# Changing a nanobody against a CesT family chaperone

The target is a CesT family type III secretion system chaperone from Mailhella.

Target sequence: MLEHEIEAFGRRIGLESLSFSPEGLVRLDIANIGSFYLEKAEDNGRGEILAYLSAPLPEHDTAAVRRLLALCDYRRGLPMPLAAGFFSGRGMLLTRMEEEKVTAASLENALRFLADLMHGA

Starting nanobody, numbered sequentially along the chain: QVQLVESGGGLVQAGDSLRLSCAASGRTFLIAVTAWFRQAPGKEREFVAAIKWDDGSTYYADSVRGRFTISKDNAKNTVNLRMNSLKSEDTAIYYCAAARIFNPNLLYRASHYDYWGQGTQVTVSS

Predicted complex (target, then binder):
Amino acid sequence: MLEHEIEAFGRRIGLESLSFSPEGLVRLDIANIGSFYLEKAEDNGRGEILAYLSAPLPEHDTAAVRRLLALCDYRRGLPMPLAAGFFSGRGMLLTRMEEEKVTAASLENALRFLADLMHGA
Amino acid sequence: QVQLVESGGGLVQAGDSLRLSCAASGRTFLIAVTAWFRQAPGKEREFVAAIKWDDGSTYYADSVRGRFTISKDNAKNTVNLRMNSLKSEDTAIYYCAAARIFNPNLLYRASHYDYWGQGTQVTVSS
């Protein structure tokens, strides 16, 4: 069940009793990584979980902005779908998962995946 | 890891003001949020105020809103609690705490915080 997996994911990263807000959102501001979000969504009547990470990215750092946006052009063989964007001095990376297939492990993998890509690992 | 040291506690009269400071040292890049908690004799620790390190957003318990102000000096890695219009009910040991992760639903829970200072006594006489 999704709520159990969210709580288990929280425990994996050192949080107790993690749950969605009434708006269907989990927000984690993680020091030295960024703002990580989990959001309940739908695609053609099927439940989805959107996982996304945003972090400061100054507009004047054009090389970093170009690197971020180029990630989607060459991501063949990525373990998860990826979308990238830039808005208002922040970079954003997003992936999505079928709600039925979400586990605590897959959520932790999504966080690590997005964080590694955002910070150039 | 992260060390937190409180200062500024003492004995004051009702209506007085007092300023507490919490100096963070060590691996301070691990801090997402710093909070003040207080514990009166015979009671559980209760949340007082918090400040996010990334954007300076502040949060207050209803019992102190409008009287207490939390702020951060980024250059010194110091979080301050200015306490105005003190009441006898504010008498407690005040603890500085810090967490690696901010979550708005867990902010008020003492068990959420990873690092703790040793506390500073505030006593408000009538």
């Amino acid at each position: 069940m999704l709520e159990h997996e969210i709580e288990a994911f929280g425990r994996r990263i050192g949080l107790e009793s993690l749950s969605f807000s009434p708006e269907g959102l989990v927000r984690l501001d993680i020091a030295n990584i960024g703002s990580f979000y989990l959001e309940k969504a739908e695609d053609n009547g099927r439940g989805e979980i959107l996982a996304y990470l945003s972090a400061p990215l100054p507009e004047h750092d054009t090389a970093a902005v170009r690197r971020l946006l180029a990630l989607c052009d060459y991501r063949r063989g990525l373990p998860m779908p990826l979308a990238a964007g830039f808005f208002s001095g922040r970079g954003m990376l997003l992936t999505r998962m079928e709600e039925e297939k979400v586990t605590a492990a897959s959520l932790e993998n999504a966080l690590r995946f997005l964080a590694d890509l955002m910070h150039g690992a | 890891q992260v060390q937190l040291v409180e200062s500024g506690g003492g004995l004051v009269q009702a209506g007085d003001s007092l300023r507490l400071s919490c100096a963070a040292s060590g691996r301070t890049f691990l801090i997402a949020v710093t909070a003040w908690f207080r514990q009166a004799p015979g009671k559980e620790r209760e949340f007082v105020a918090a400040i996010k390190w990334d954007d300076g957003s502040t949060y207050y318990a209803d019992s102190v809103r409008g009287r207490f102000t939390i702020s951060k000096d980024n250059a010194k890695n110091t979080v301050n609690l200015r306490m105005n219009s003190l009441k006898s009910e504010d008498t407690a040991i005040y603890y500085c705490a810090a967490a690696r992760i901010f979550n708005p639903n867990l902010l008020y829970r003492a068990s959420h915080y990873d690092y703790w200072g040793q506390g500073t006594q505030v006593t408000v006489s009538s």

All structures and binding outcomes here are computed, and none comes from measurement.

## Round 1: I31->R/K52->R

Q: What happens with arginines in the binder's CDR1 and CDR2?

A: The pair is predicted to be severely damaging, so the starting design remains the current lead. I31 only grazes target A31, while K52 forms a salt bridge with target D29 near the positive R27. The variant has no reliable modelled placement, leaving the cause unclear.

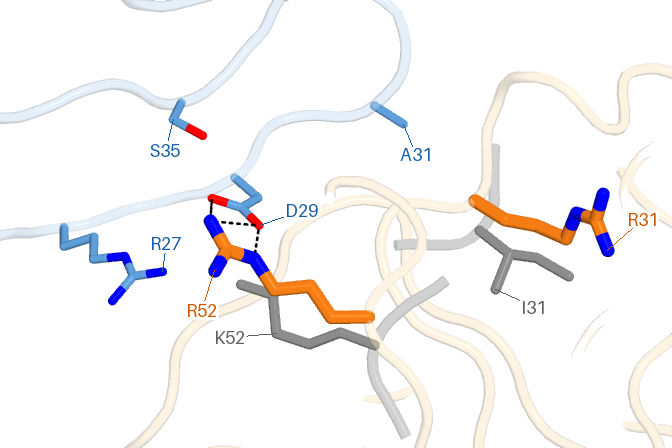
I31->R/K52->R near target R27, D29 and A31, with old side chains gray, new ones orange and target residues blue. Dashes in these pictures mark polar contacts in a single prediction; the text follows the consensus of the predictions, so the two can differ.

## Round 2: F102->Y/N105->R

Q: How does CDR3 take an added hydroxyl and a positive charge?

A: This variant is predicted to bind far more weakly and is dropped. F102 rests against target D29, and their backbones share a hydrogen bond. N105 skims target S19 and S21. Without a dependable new pose, neither change can be singled out.

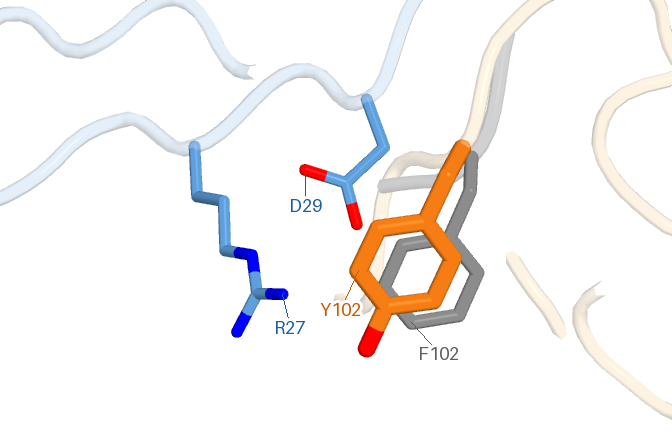
F102->Y by target R27 and D29, overlaid on the earlier pose.

## Round 3: A32->Y/R100->M/I101->N

Q: Can CDR1 take a ring while CDR3 loses a charge and gains an amide?

A: Heavy damage is predicted, with no convincing pose, and the current lead stays. A32 touches target A31, whose backbone bonds to that of R100. I101 nestles among target I13, L15, L28 and I30, a hydrophobic patch that probably suits asparagine poorly.

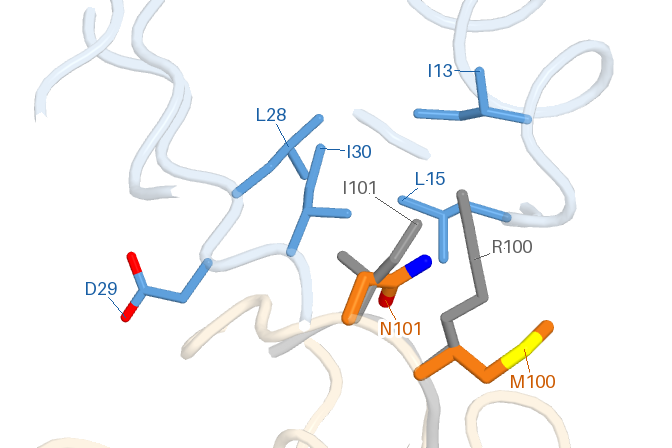
R100->M/I101->N by target I13, L15, L28 and I30, overlaid on the earlier pose.

## Round 4: F102->I/L106->G

Q: What follows from shrinking two hydrophobic CDR3 side chains?

A: The variant is predicted to bind more tightly and becomes the current lead. I102 keeps the backbone bond to target D29, though not the ring's packing, and G106 gives up contact with target L15.

Elsewhere, R109 gains a salt bridge to target E16, N103 moves from target L28 to L18, and P104 meets target R27, while I101 loses target L15 and L28. Glycine's flexibility may let the loop settle differently.

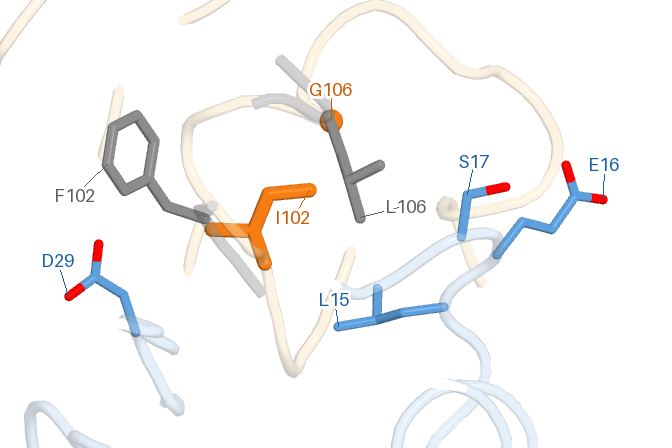
F102->I/L106->G near target L15, E16, S17 and D29.

## Round 5: N105->E/L107->G/A110->P

Q: Do CDR3 positions without lasting target contacts matter?

A: These changes are predicted to be advantageous, and all are carried forward. None holds the target steadily before or after, but binder H112 now lies against target E16. Glycine and proline alter the shapes a backbone can adopt, so the benefit may be indirect.

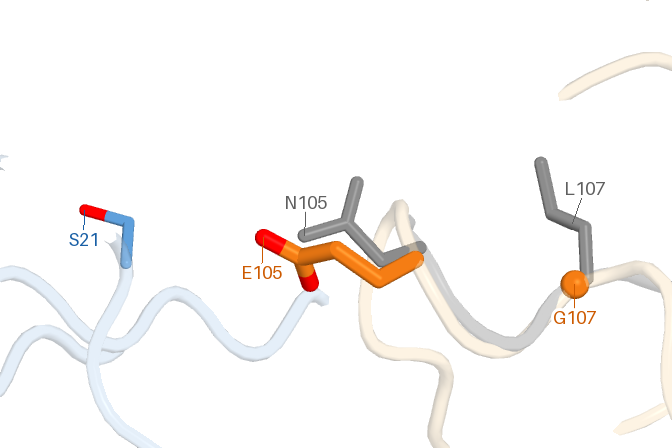
N105->E/L107->G near target S21.

## Round 6: P104->S/P110->V/H112->F

Q: What if CDR3 loses its prolines and its histidine?

A: Much weaker binding is predicted, and the current lead stands. S104 keeps proline's contact with target R27 and adds hydrogen bonds to R27 and D29, while position 110 stays off the target.

H112 sits against target L15 and E16 and bonds to the E16 backbone. Phenylalanine lacks the ring nitrogens for that bond and merely brushes E16. The R109 salt bridge also goes, and these losses may outweigh a new one between binder D54 and target R90.

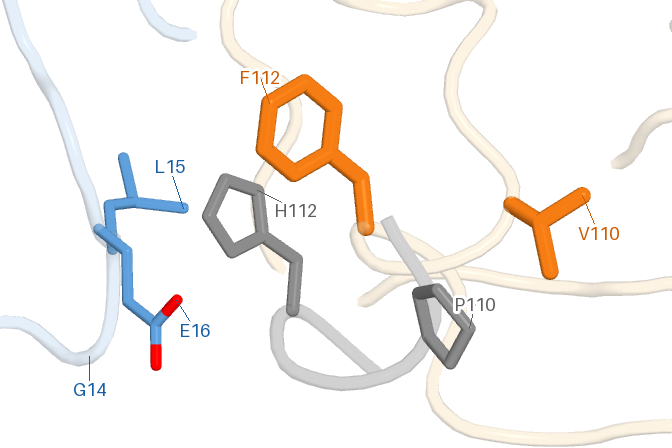
P110->V/H112->F near target G14, L15 and E16.

## Round 7: I102->K/H112->N

Q: Can lysine and asparagine serve at these CDR3 contacts?

A: Together they are predicted to be very damaging and are discarded. I102 bonds to the backbone of target D29, and H112 engages target L15 and E16. Lysine might seem a good partner for D29, but no credible pose emerges to show such a pairing.

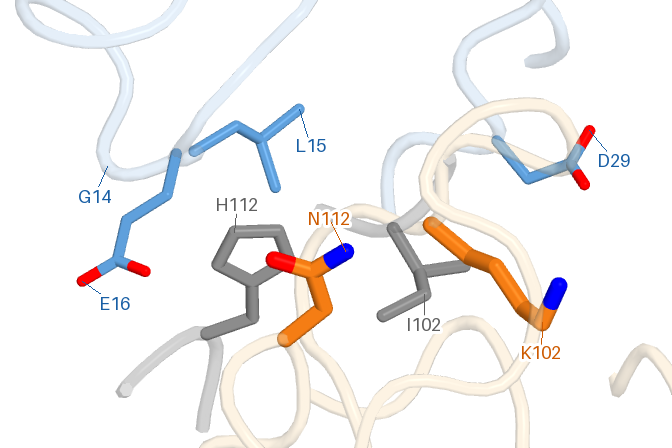
I102->K/H112->N near target L15, E16 and D29.

## Round 8: A32->V/I102->F

Q: What comes of enlarging CDR1 position 32 and restoring phenylalanine at 102?

A: Tighter binding is predicted, making this the current lead. V32 reaches target I30 as well as A31, plausibly adding hydrophobic packing, and F102 keeps the backbone bond to target D29.

I101 and N103 regain target L28, and N103 again bonds to the target R27 backbone. Contacts from binder F29 to target N32 and binder N103 to target L15 lapse. The two changes share the credit.

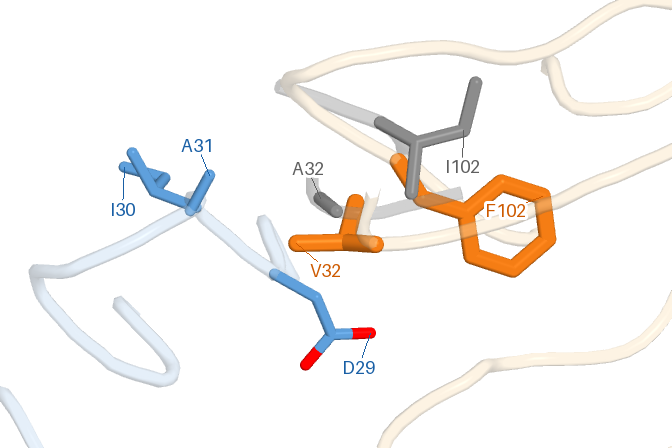
A32->V/I102->F beside target D29, I30 and A31.

## Round 9: V32->P/N103->D/P104->A

Q: How does the binder fare with a proline added to CDR1, one removed from CDR3, and an acid at 103?

A: It is predicted to bind far more weakly, so nothing is kept. P32 trades target I30 for D29, and A104 loses target R27. D103 still touches target L18 and L28 but loses the bond to the R27 backbone, perhaps because aspartate lacks asparagine's hydrogen-bond donor. The bonds from R109 and H112 to target E16 also vanish.

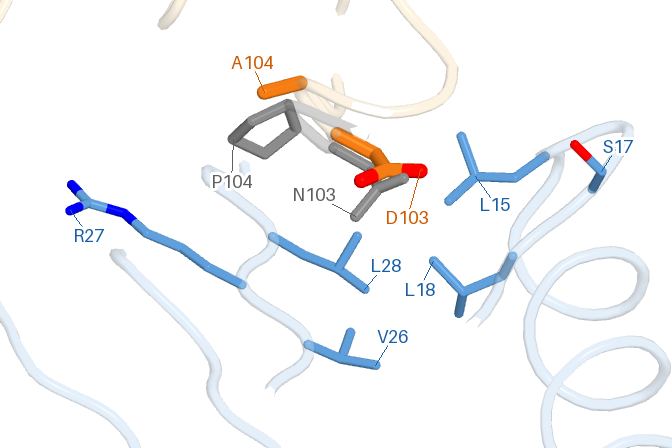
N103->D/P104->A near target L18, R27 and L28.

## Round 10: P104->W/S111->R

Q: What do a large ring and another arginine do in CDR3?

A: They are predicted to be strongly damaging, and the current lead holds. W104 adds hydrogen bonds to target R27 and D29, and R111 replaces serine's hydrogen bond to target E16 with a salt bridge. However, R109 loses its own bridge to E16, and N103 loses target L18 and its R27 bond. The new contacts seem to displace existing ones.

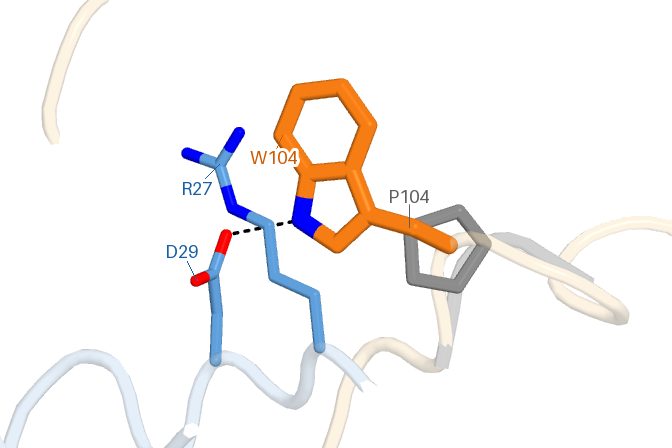
P104->W beside target R27 and D29.

## Round 11: V32->L/I101->T

Q: Can leucine in CDR1 and threonine in CDR3 take over the hydrophobic contacts?

A: The variant is predicted to bind much more weakly, lacks a trustworthy pose and is set aside. V32 lies against target I30 and A31, and I101 against target I13, L28 and I30. Threonine is branched like isoleucine but smaller and polar, probably a poor match there. Leucine may also crowd its site.

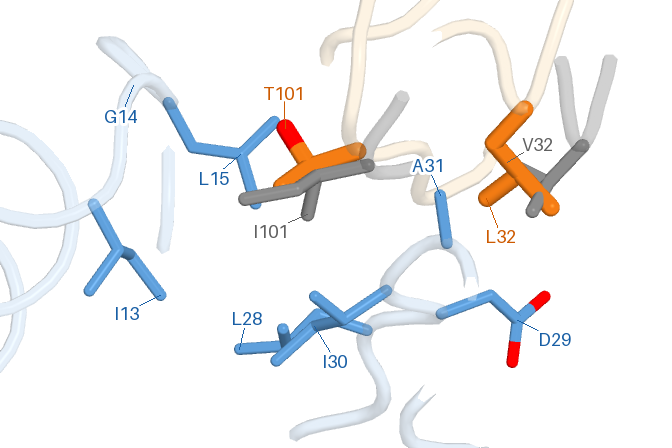
V32->L/I101->T by target I13, L28, I30 and A31.

## Round 12: K52->E/R100->S

Q: What happens when CDR2 reverses a charge and CDR3 loses one?

A: Both changes together are predicted to be tolerated, though the current lead is not replaced. K52 pairs with target D29 beside the like-charged R27. E52 does the reverse, so attraction and repulsion may simply swap. S100 retains the bond to target A31, which needs only backbone atoms. I101 loses target L28 and H112 loses packing against target E16, at little apparent cost.

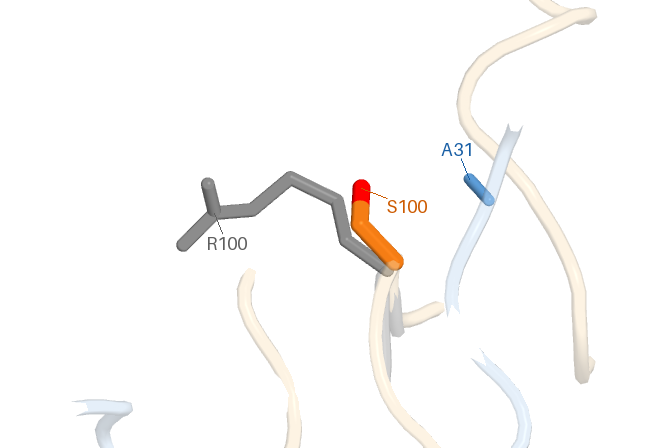
R100->S beside target A31.

## Round 13: L30->W/R100->Y

Q: How do aromatic rings fare in CDR1 and at the start of CDR3?

A: A large loss in binding is predicted, and they are not adopted. W30, like leucine, hardly reaches target A31 and N32, and Y100 keeps the backbone bond to A31. These local contacts do not explain the result. Farther away, R109 loses its salt bridge to target E16 and H112 its packing there, so the bulk may shift the loop.

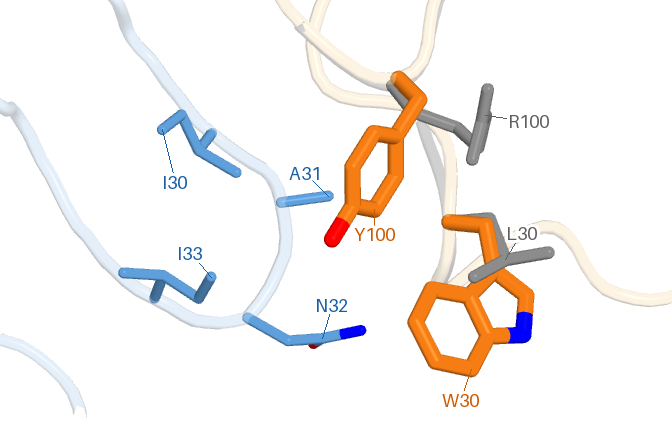
L30->W/R100->Y near target I30, A31 and N32.

## Round 14: V32->A/P104->K/G106->L

Q: What if positions 32 and 106 revert while lysine enters at 104?

A: Predicted binding is about unchanged, and the current lead stays. A32 loses target I30, K104 does not hold target R27, and R109 and S111 release target E16. L106 now leans on target S17 and L18, which may compensate. The R109 salt bridge therefore appears dispensable in some settings.

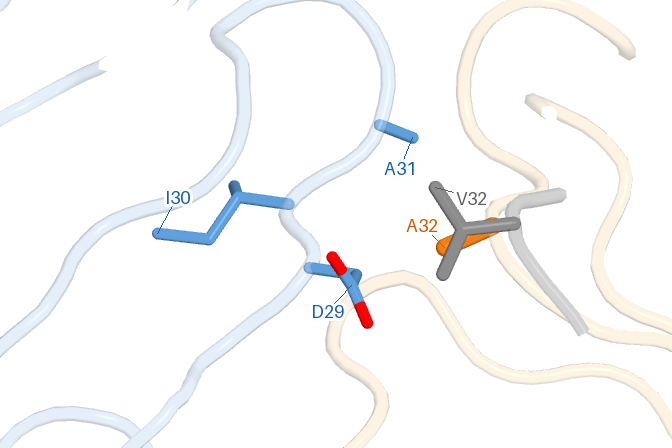
V32->A beside target D29, I30 and A31.

## Round 15: I101->S/H112->Y

Q: Can hydroxyl-bearing side chains fill these CDR3 sites?

A: The pair is predicted to be highly damaging, with no reliable placement, and is dropped. Serine probably leaves the patch of target I13, L28 and I30 underfilled. Tyrosine may be too long to reproduce histidine's bond to the target E16 backbone.

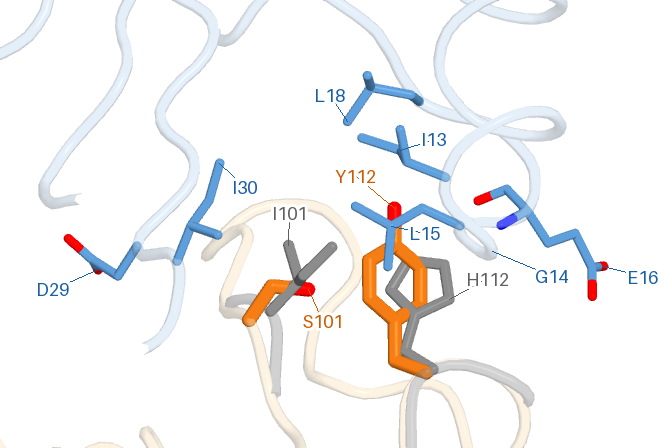
I101->S/H112->Y by target I13, L15, E16 and I30, overlaid on the earlier pose.

## Round 16: R109->K/H112->Q

Q: Do chemically similar replacements work in CDR3 opposite target E16?

A: This variant is predicted to bind more weakly, leaving the current lead in place. K109 keeps the charge but loses the salt bridge, only skirting target E16 and S17. Q112 still touches target L15 but no longer holds E16. Reach and geometry seem to matter alongside charge and polarity.

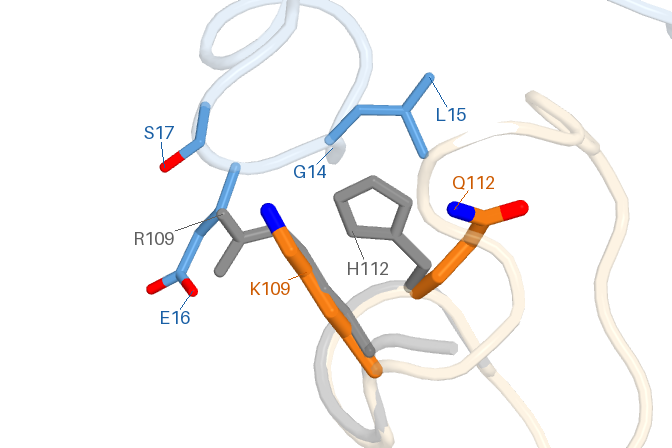
R109->K/H112->Q near target L15, E16 and S17.

## Round 17: F102->Y/P104->D

Q: How do tyrosine and aspartate fare in CDR3 opposite target D29 and R27?

A: They are predicted to be damaging and are not kept. Y102 preserves the backbone bond to target D29. D104 forms no salt bridge with target R27 and loses proline's contact there. Round 14 tolerates losing that contact, so it does not fully explain the decline.

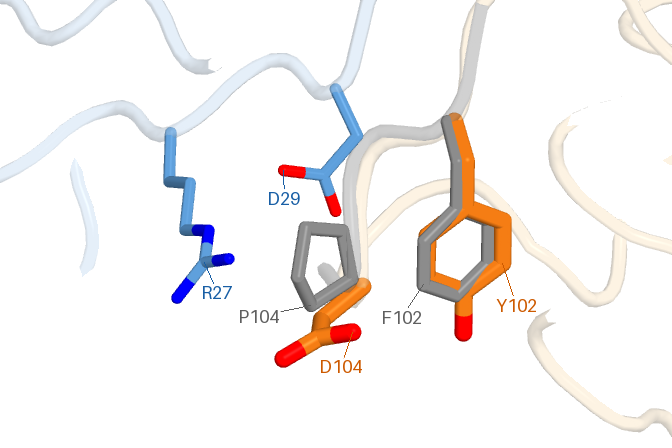
F102->Y/P104->D beside target R27 and D29.

## Round 18: K52->N/I101->K

Q: What if CDR2 loses a lysine and CDR3 gains one?

A: Far weaker binding is predicted, without a dependable pose, and the current lead remains. Neutral N52 cannot form lysine's salt bridge to target D29. K101 would bring a charge to hydrophobic target I13, L28 and I30, the likelier problem given the other polar replacements at 101.

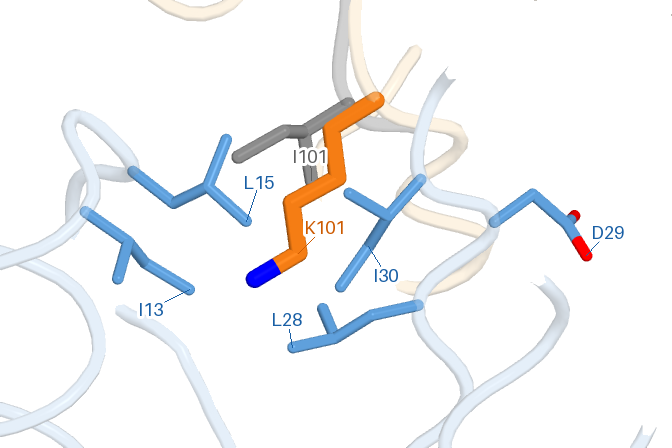
I101->K by target I13, L15, L28 and I30, overlaid on the earlier pose.

## The resulting design

The best design comes from round 8 and is predicted to bind far more tightly than the start, with a confidently modelled interface. It carries A32->V/N105->E/L106->G/L107->G/A110->P, and its E105 touches target S21.

Final sequence: QVQLVESGGGLVQAGDSLRLSCAASGRTFLIVVTAWFRQAPGKEREFVAAIKWDDGSTYYADSVRGRFTISKDNAKNTVNLRMNSLKSEDTAIYYCAAARIFNPEGGYRPSHYDYWGQGTQVTVSS

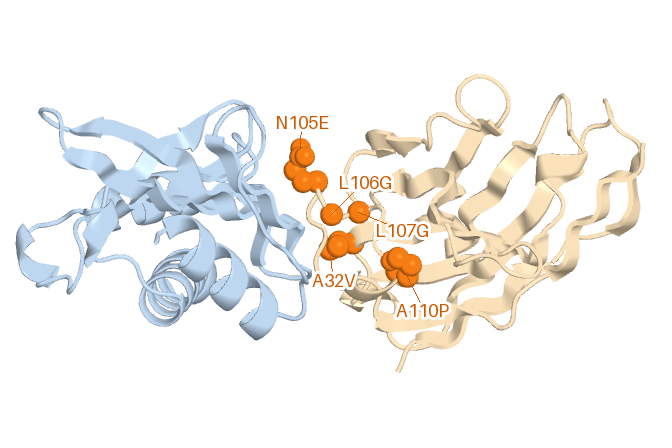
The final complex, with the target pale blue, the binder pale orange and side chains differing from the start as orange spheres.

## What this target wants from a binder

The predictions favor a CDR3 that lies along the target strand from R27 to I30 and also reaches the loop around E16. Binder positions 100 and 102 make backbone bonds to target A31 and D29, with arginine or serine workable at 100 and phenylalanine or isoleucine at 102. N103 supplies an amide for the target R27 backbone.

Hydrophobic I101 is favored against target I13, L28 and I30, supported by a small residue such as valine at 32. R109, S111 and H112 suit target E16, while position 52 appears to accept either charge. Glycines at 106 and 107 and proline at 110 may help shape the loop.

The predictions discourage polar residues at 101, replacing H112, and large side chains at 32. Every round combines changes, so these preferences for single positions remain inferences.